The target, the protein component of ribonuclease P from Nautiliaceae: MSGLNKKEIKDVLKKGKRFYSDNFLLYYLPSDTLKVSPIVSKKISKKAVIRNKIKRRIRYIAYNLLSNGGFAIVAKKDISEYDFEKLYEEFKKLATKIN

The starting antibody Fv: VH: QVQLVQSGAEVKKPGSSVKVSCKASGYTLSRQLIHWVRQAPGQGLEWIGYIIASGHDAEYNQKFKDKATITADESTNTAYMELSSLRSEDTAVYYCARLFEENDYWGQGTLVTVSS VL: DIQMTQSPSTLSASVGDRVTITCSASSSIYFVHWYQQKPGKAPKLLIYTVDKLQSGVPARFSGSGSGTEFTLTISSLQPDDFATYYCHQPLNPPLTFGQGTKVEVK

Folding the sequences together gives this model.
Amino acid sequence: MSGLNKKEIKDVLKKGKRFYSDNFLLYYLPSDTLKVSPIVSKKISKKAVIRNKIKRRIRYIAYNLLSNGGFAIVAKKDISEYDFEKLYEEFKKLATKIN
Amino acid sequence: QVQLVQSGAEVKKPGSSVKVSCKASGYTLSRQLIHWVRQAPGQGLEWIGYIIASGHDAEYNQKFKDKATITADESTNTAYMELSSLRSEDTAVYYCARLFEENDYWGQGTLVTVSS
Amino acid sequence: DIQMTQSPSTLSASVGDRVTITCSASSSIYFVHWYQQKPGKAPKLLIYTVDKLQSGVPARFSGSGSGTEFTLTISSLQPDDFATYYCHQPLNPPLTFGQGTKVEVK
Repeated sequence: MSGLNKKEIKDVLKKGKRFYSDNFLLYYLPSDTLKVSPIVSKKISKKAVIRNKIKRRIRYIAYNLLSNGGFAIVAKKDISEYDFEKLYEEFKKLATKIN
Repeated sequence: QVQLVQSGAEVKKPGSSVKVSCKASGYTLSRQLIHWVRQAPGQGLEWIGYIIASGHDAEYNQKFKDKATITADESTNTAYMELSSLRSEDTAVYYCARLFEENDYWGQGTLVTVSS
Repeated sequence: DIQMTQSPSTLSASVGDRVTITCSASSSIYFVHWYQQKPGKAPKLLIYTVDKLQSGVPARFSGSGSGTEFTLTISSLQPDDFATYYCHQPLNPPLTFGQGTKVEVK
């Protein structure tokens, strides 16, 4: 299992420290492992193919940039066709705030 | 120190399959994202895909989607790539690698030769 | 998909020469890596993120560029530098490499 389970997602969303950027809302709890759960609502896109693409983009960026922890990462917009390198740089700046 | 150590060379007949292993060691390596790249004889480098080693989240270059299956075993810190329905054009050196900014580590390569 | 097109395909040079290899991306990108590869060996990272020198790589190697045009320069070619060089875009799946530039003895 590469991400947080259902209980862990609830815990991170309720108790986790929050970090914001234009396209991402990141919830974080400390952990000895790295677990990332992208969250993309149907309000962002009704098409599962689009939501899955956004989730893959978030996972790729997050597993390259984040240190150990439990992360729930909410997409605030349909970023499926956004400039991927700009998303990466935005996320990298966000990640520096976590320590 | 970071190392990616791959299984040895394979000689295979057309129509068979092969599974290449890539064992990671060293505590500074992120064990959670491993890429696979191939190089046919005298040719350039082609990206096959990656896996997030903590799960089954693999992404593929569309060219290899029906040829390659990438898996991982967290408990042994080992990634695998299986090539199916082998043909002569699958003859290549296959590398596992961590391909991210300065954190760039390559396995030694595994030669897979497909000949009748 | 982002295509990476290198030139030249082959370059004949002498020790001491200044060598320039170019790489053109099919769309604007910020992240380009340069690799060196010798026969029978895995690629070795030289330059990451356009112009950042990897640890342990000699200062005669440098990278530059922006947008769609990127350059690897070897200021004074040494015997150890005869190899094949690849540019690579590491961030936009499918990840892609240039076709390679073989630098060989004149």

The site was largely helical. VH gathered around the target's Y60 and Y63 and formed salt bridges to R56, R59 and K92, while VL lay mainly along F84, E85, Y88 and E89. Binder residues carry a VH or VL label here and target residues do not, and numbering is sequential along each chain. All structures and changes in binding were computed, not measured.

The first variant was VH Y50R + VL L91F. The tyrosine had rested against Y60, and the leucine against F84, E85 and Y88. This binder was predicted to fall far short of the parent sequence, meaning the best design so far. No reliable pose emerged, so the loss could not be traced to either replacement.

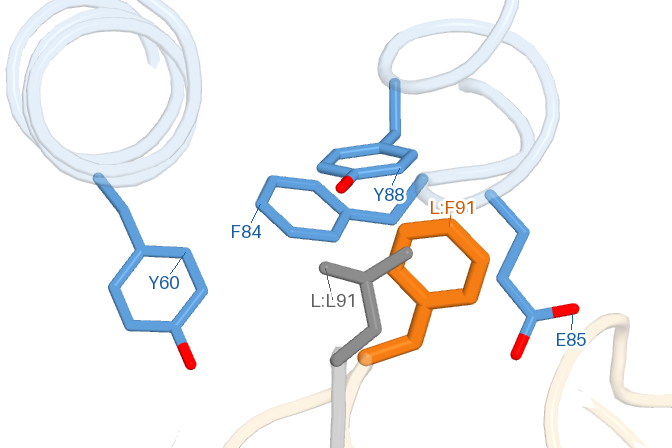
VL L91F laid onto the parent's pose near Y60, F84, E85 and Y88, with the old side chain gray, the new one orange and target residues blue. Each close-up shows one of several predicted models, with close polar atoms joined by dashes; the description keeps to bonds found in a majority of the models.

VH Y50Q + VL I29P changed the same tyrosine and an isoleucine lying against E85: predicted binding deteriorated sharply. The complex could not be modelled with confidence. Glutamine may have been a poor substitute for a ring beside Y60, or proline may have distorted CDR-L1.

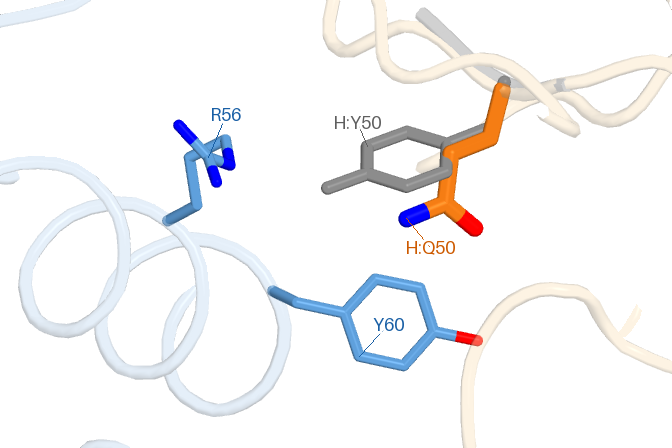
VH Y50Q laid onto the parent's pose, with R56 and Y60.

VH Q32L + VH F100S replaced a glutamine touching Y63 and a phenylalanine touching N64, L65 and Y88. With these made, computed binding went down. The leucine found no lasting partner, the serine only grazed N64, and VL F31 lost E85 and E89, although other VL contacts appeared. That spread suggested a shifted interface, which neither replacement could be blamed for alone.

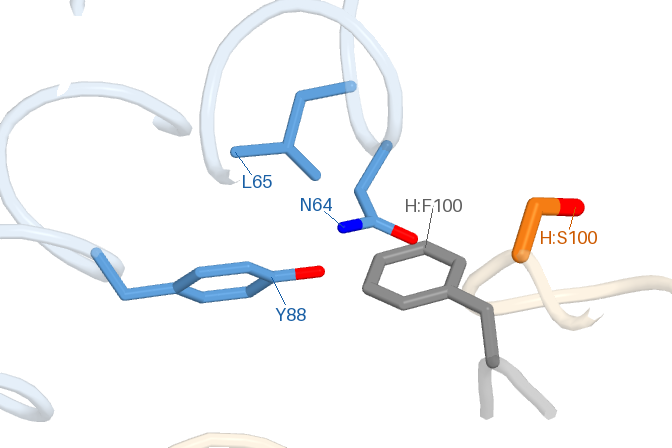
VH F100S beside N64, L65 and Y88.

In VH R31S + VL F31Y, the old arginine had no stable contact, while the phenylalanine lay across E85, Y88 and E89. The variant outperformed the parent sequence in predicted binding and took its place. The serine brushed L34 and Y63, and the tyrosine kept the ring's contacts. A hydroxyl may have suited the nearby glutamates, and shedding a positive charge may have helped against this generally basic protein.

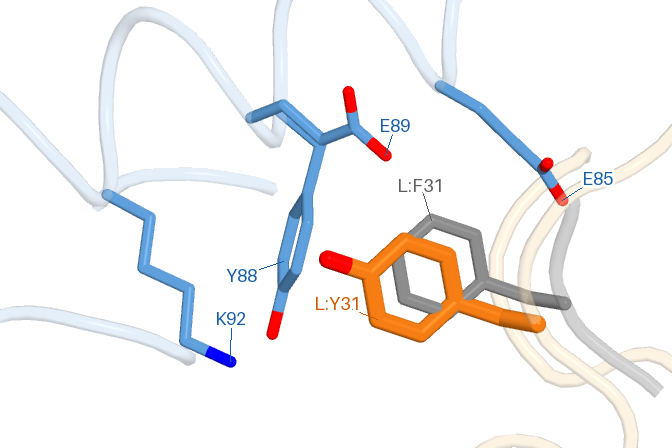
VL F31Y with E85, Y88, E89 and K92.

VH Y50T + VH S54R altered the ring against Y60 and a serine lightly touching M1, S2 and Y63: modelled binding worsened versus the parent sequence. Threonine scarcely reached Y60, arginine met S2 and K35, and VH D57 lost its hydrogen bond to S2. Both thinner packing and repulsion from K35 were plausible costs.

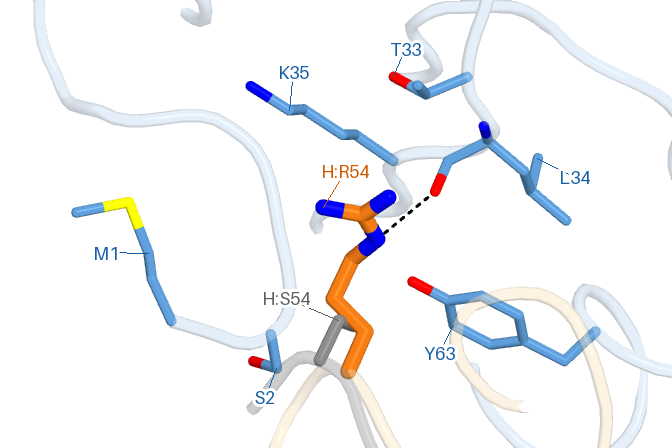
VH S54R among M1, S2, K35 and Y63.

VH S54V + VH G55A changed that serine and the adjacent glycine, which skimmed M1 and S2. Predicted binding went down. Valine settled against Y63 and alanine against S2, but the bond from VH D57 to S2 again disappeared. This part of CDR-H2 may have needed small, flexible residues more than added hydrophobic contact.

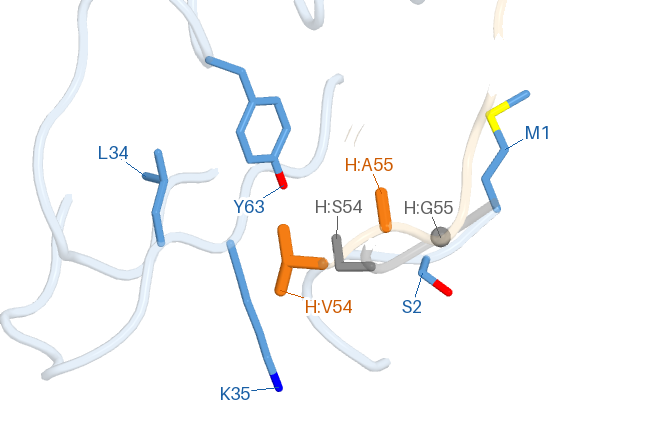
VH S54V + VH G55A near M1, S2, K35 and Y63.

VH H35F + VH H56F replaced two histidines, the first by then only grazing Y60 and the second without a regular partner. The resulting binder was predicted to underperform the parent sequence. VH F35 packed against Y60 and VH F56 just reached M1, but VH F100 lost N64 and L65, and VL P93 lost F84. Accommodating a larger ring may have displaced the other loops.

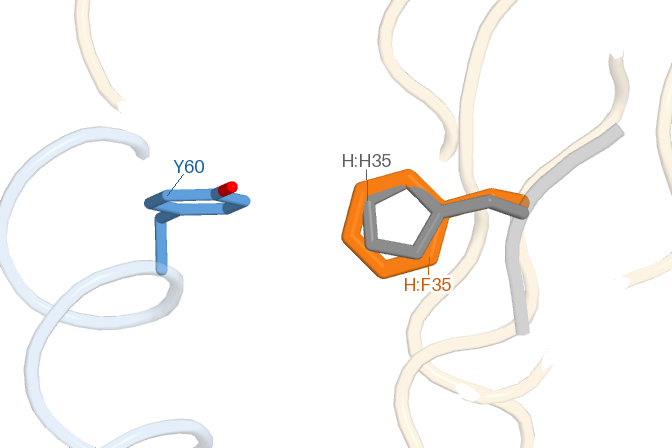
VH H35F beside Y60.

VH Q32Y + VL P93M exchanged a glutamine that no longer held a steady contact and a proline resting on F84: computed binding improved, and both replacements were kept. The tyrosine brushed Y63, while the methionine lay against Y60. VH H35 also closed on Y60, and VH S31 gained hydrogen bonds to N68 and the L34 backbone. The gain could have come from a flexible hydrophobic chain enclosing Y60, a better seated CDR-H1, or both.

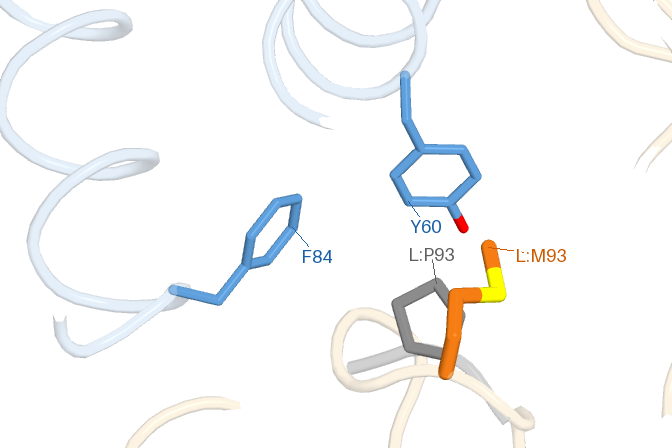
VL P93M with Y60 and F84.

VH Y50T + VL Y31A removed two rings. One had lain against Y60; the other had spanned E85, Y88 and E89, hydrogen bonding to both glutamates. Predicted binding dropped steeply. There was no dependable pose to inspect, though losing aromatic packing on both halves of the site was a likely cause.

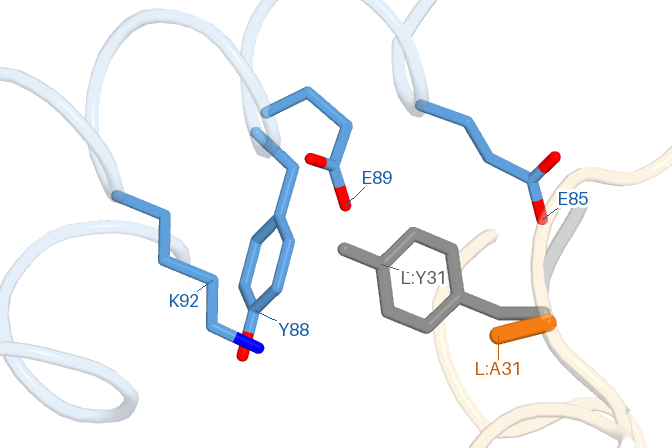
VL Y31A laid onto the parent's pose, with E85, Y88, E89 and K92.

VH Y50Q + VL Y30I changed the partner of Y60 and a tyrosine that touched E85 and K86, with a backbone hydrogen bond to E85. This binder was predicted to perform far below the parent sequence. Its placement was uncertain, and since the same glutamine had accompanied a large loss before, little could be inferred about the isoleucine.

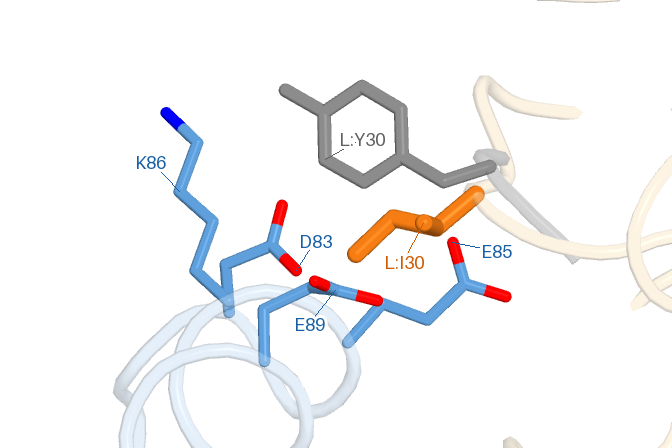
VL Y30I laid onto the parent's pose, with D83, E85, K86 and E89.

VH H35W + VH S54I enlarged the histidine against Y60 and the serine skirting M1, S2 and Y63: modelled binding deteriorated greatly. Tryptophan made only slight contact with Y60, and isoleucine leaned on K35. The hydrogen bonds from VH S31 to N68 and VH D57 to S2 were lost, suggesting that the extra bulk had unseated both loops.

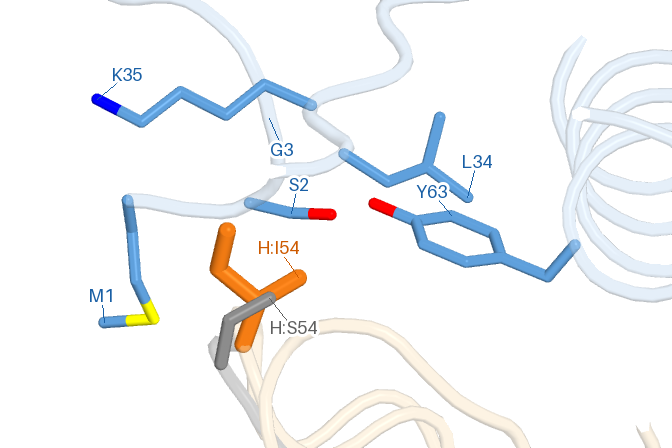
VH S54I among M1, S2, K35 and Y63.

VH Y50T + VH L99I replaced the tyrosine on Y60 and a leucine at the edge of N64. With this pair, computed binding went far down. Isoleucine touched N64 just as lightly, but threonine hardly met Y60, and VH H35 lost its packing there too. A regained salt bridge from VH E59 to R56 apparently could not make up for the looser hold on Y60.

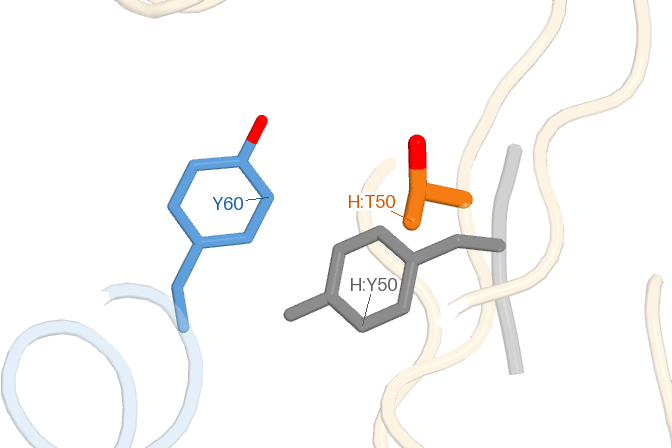
VH Y50T beside Y60.

In VH H35E + VL L91V, the histidine had contacted Y60, and the leucine F84, E85 and Y88. The variant was predicted to underperform the parent sequence by a wide margin and gave no trustworthy pose. A carboxylate may have been costly to bury near Y60, and valine may have been too short to span the leucine's patch.

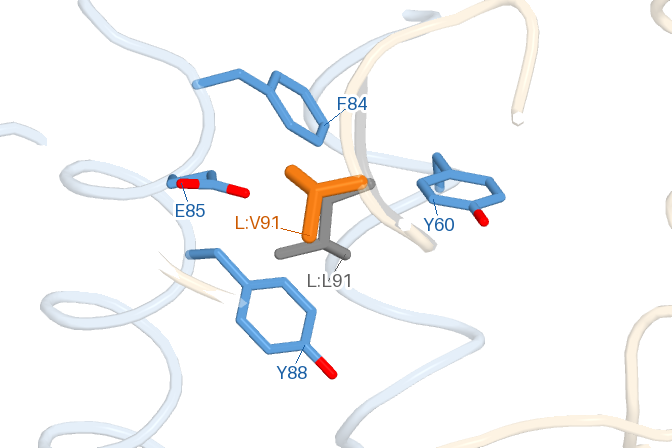
VL L91V laid onto the parent's pose, with Y60, F84, E85 and Y88.

VH L33I + VL I29H changed a leucine against Y60 and Y63 and the isoleucine against E85: predicted binding improved, making this the parent sequence. VH I33 retained both tyrosines, and VL H29 added a hydrogen bond to E85. VH S54 gained packing on Y63 and a backbone hydrogen bond to R59, although some contacts elsewhere lapsed. A polar partner probably suited E85, but the branched isoleucine could also have improved the fit.

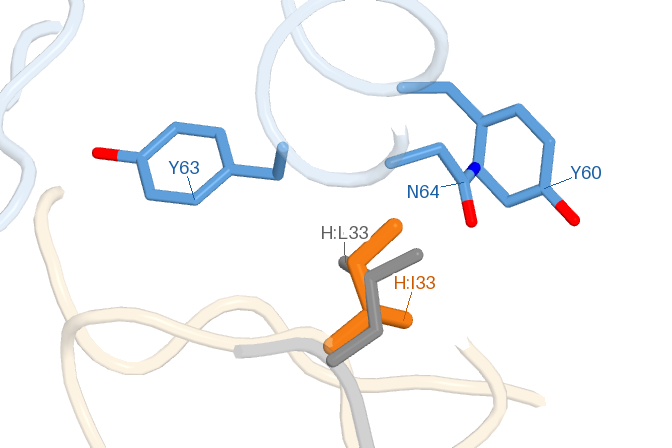
VH L33I with Y60, Y63 and N64.

VH I34M + VH F100T replaced an isoleucine with no stable target contact and the phenylalanine on N64 and L65. Computed binding went up, and both were carried forward. Methionine also stayed clear of the target and threonine only grazed N64, so the contacts did not explain the gain. The ring appeared dispensable, at least in this background.

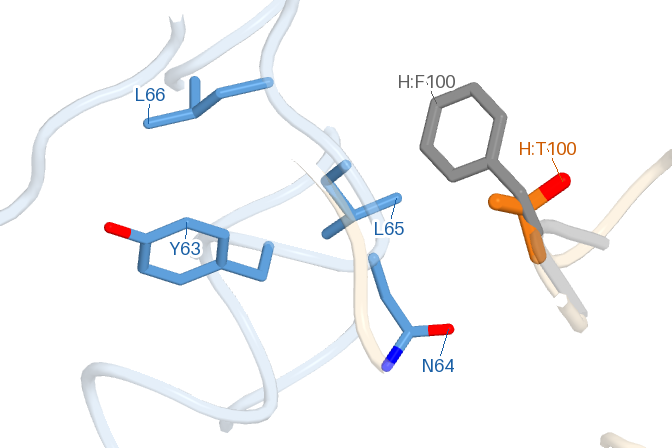
VH F100T near Y63, N64, L65 and L66.

VH Y50G + VL Y31S exchanged the tyrosine on Y60 and the one that covered E85, Y88 and E89 and hydrogen bonded to E89. This binder fell far behind the parent sequence in predicted binding. Neither new residue held on to the target, VH H35 lost Y60, and VH S54 lost its bond to R59. Such small residues presumably could not fill the space the rings had left.

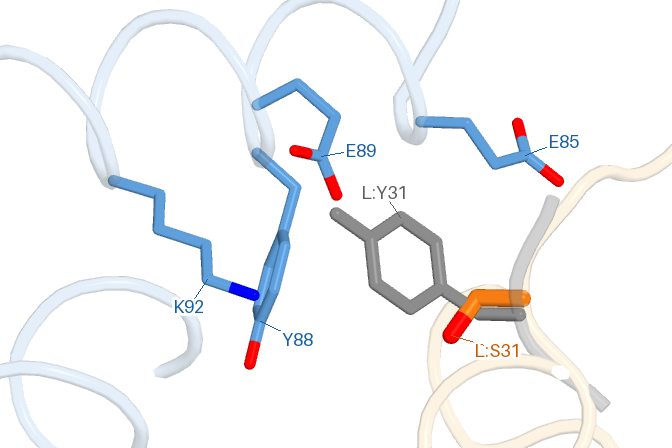
VL Y31S with E85, Y88, E89 and K92.

VH T100R + VL Y30L changed the threonine brushing N64 and the tyrosine that met E85 through packing and a backbone hydrogen bond: modelled binding held about steady, and the parent sequence was retained. Arginine lay along N64 and hydrogen bonded to the backbones of N64 and L66. Leucine kept only a faint contact with E85, and the salt bridge from VH E59 to R56 was lost, so gains and losses may have cancelled.

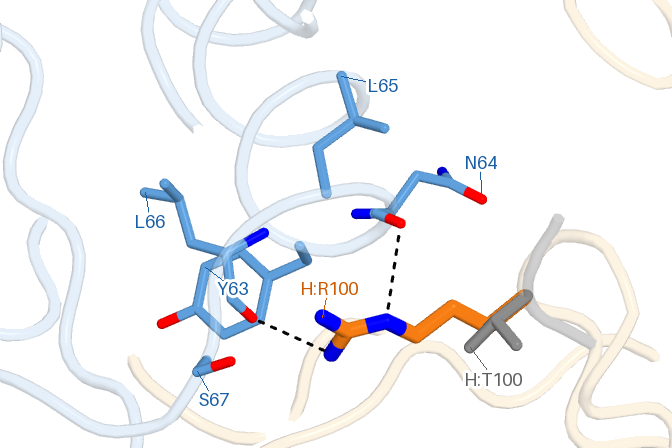
VH T100R alongside Y63, N64, L65, L66 and S67.

VH H35Y + VH I52V replaced the histidine on Y60 and an isoleucine bridging R59 and Y63. Predicted binding went down sharply. The tyrosine packed against Y60 and hydrogen bonded to it, but valine kept only Y63, and VH S54 lost its backbone bond to R59. Either crowding by the larger ring or the weaker hold on R59 could have outweighed the new bond.

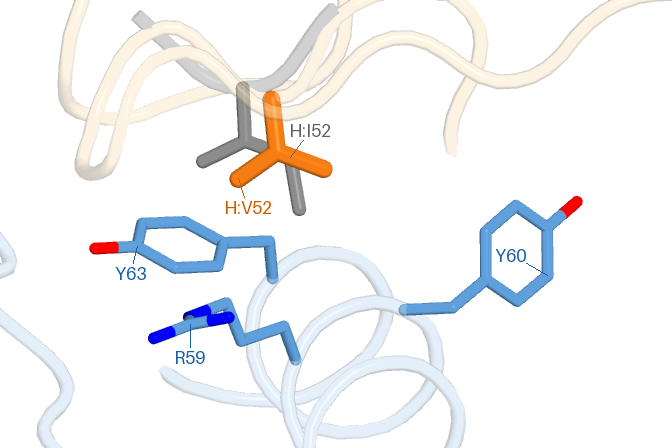
VH I52V with R59, Y60 and Y63.

The best design carried VH R31S + VH Q32Y + VH L33I + VH I34M + VH F100T and VL I29H + VL F31Y + VL P93M, and was predicted to bind far better than the start, with a confidently modelled interface.

Its sequence: VH: QVQLVQSGAEVKKPGSSVKVSCKASGYTLSSYIMHWVRQAPGQGLEWIGYIIASGHDAEYNQKFKDKATITADESTNTAYMELSSLRSEDTAVYYCARLTEENDYWGQGTLVTVSS VL: DIQMTQSPSTLSASVGDRVTITCSASSSHYYVHWYQQKPGKAPKLLIYTVDKLQSGVPARFSGSGSGTEFTLTISSLQPDDFATYYCHQPLNMPLTFGQGTKVEVK

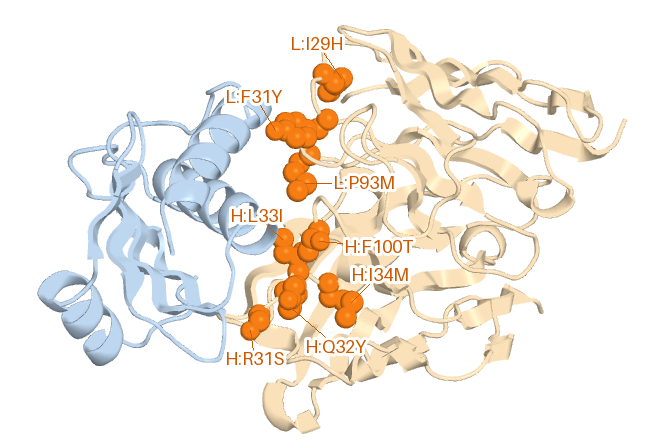
The whole final complex, with the target pale blue, the binder pale orange and the side chains that differ from the start as orange spheres.

Taken together, the predictions favored a snug enclosure of Y60 by an aromatic VH Y50, a modestly sized VH H35 and the hydrophobic VH I33 and VL M93, with a backbone hydrogen bond from VL P90. Beside it, they favored an aliphatic VH I52 across R59 and Y63, and small hydrogen bonding residues at VH S31 and VH S54. The acidic VH D57, VH E59 and VH E101 paired with R59, R56 and K92, though they were never varied. On the helix bearing E85 and E89, the preference was for rings able to hydrogen bond, VL H29 and VL Y31, supported by VL Y30 and by VL L91 against F84 and Y88. VH position 100 did not need a large hydrophobic side chain.

The predictions argued against replacing VH Y50, putting a larger ring or an acid at VH H35, enlarging VH S54 (including with a positive charge near K35), stripping the ring from VL Y31, or resizing VL L91. Every replacement came paired with another, so these preferences remained inferences, firmest at VH Y50 and VH H35, where predicted binding fell with every substitute and partner tried.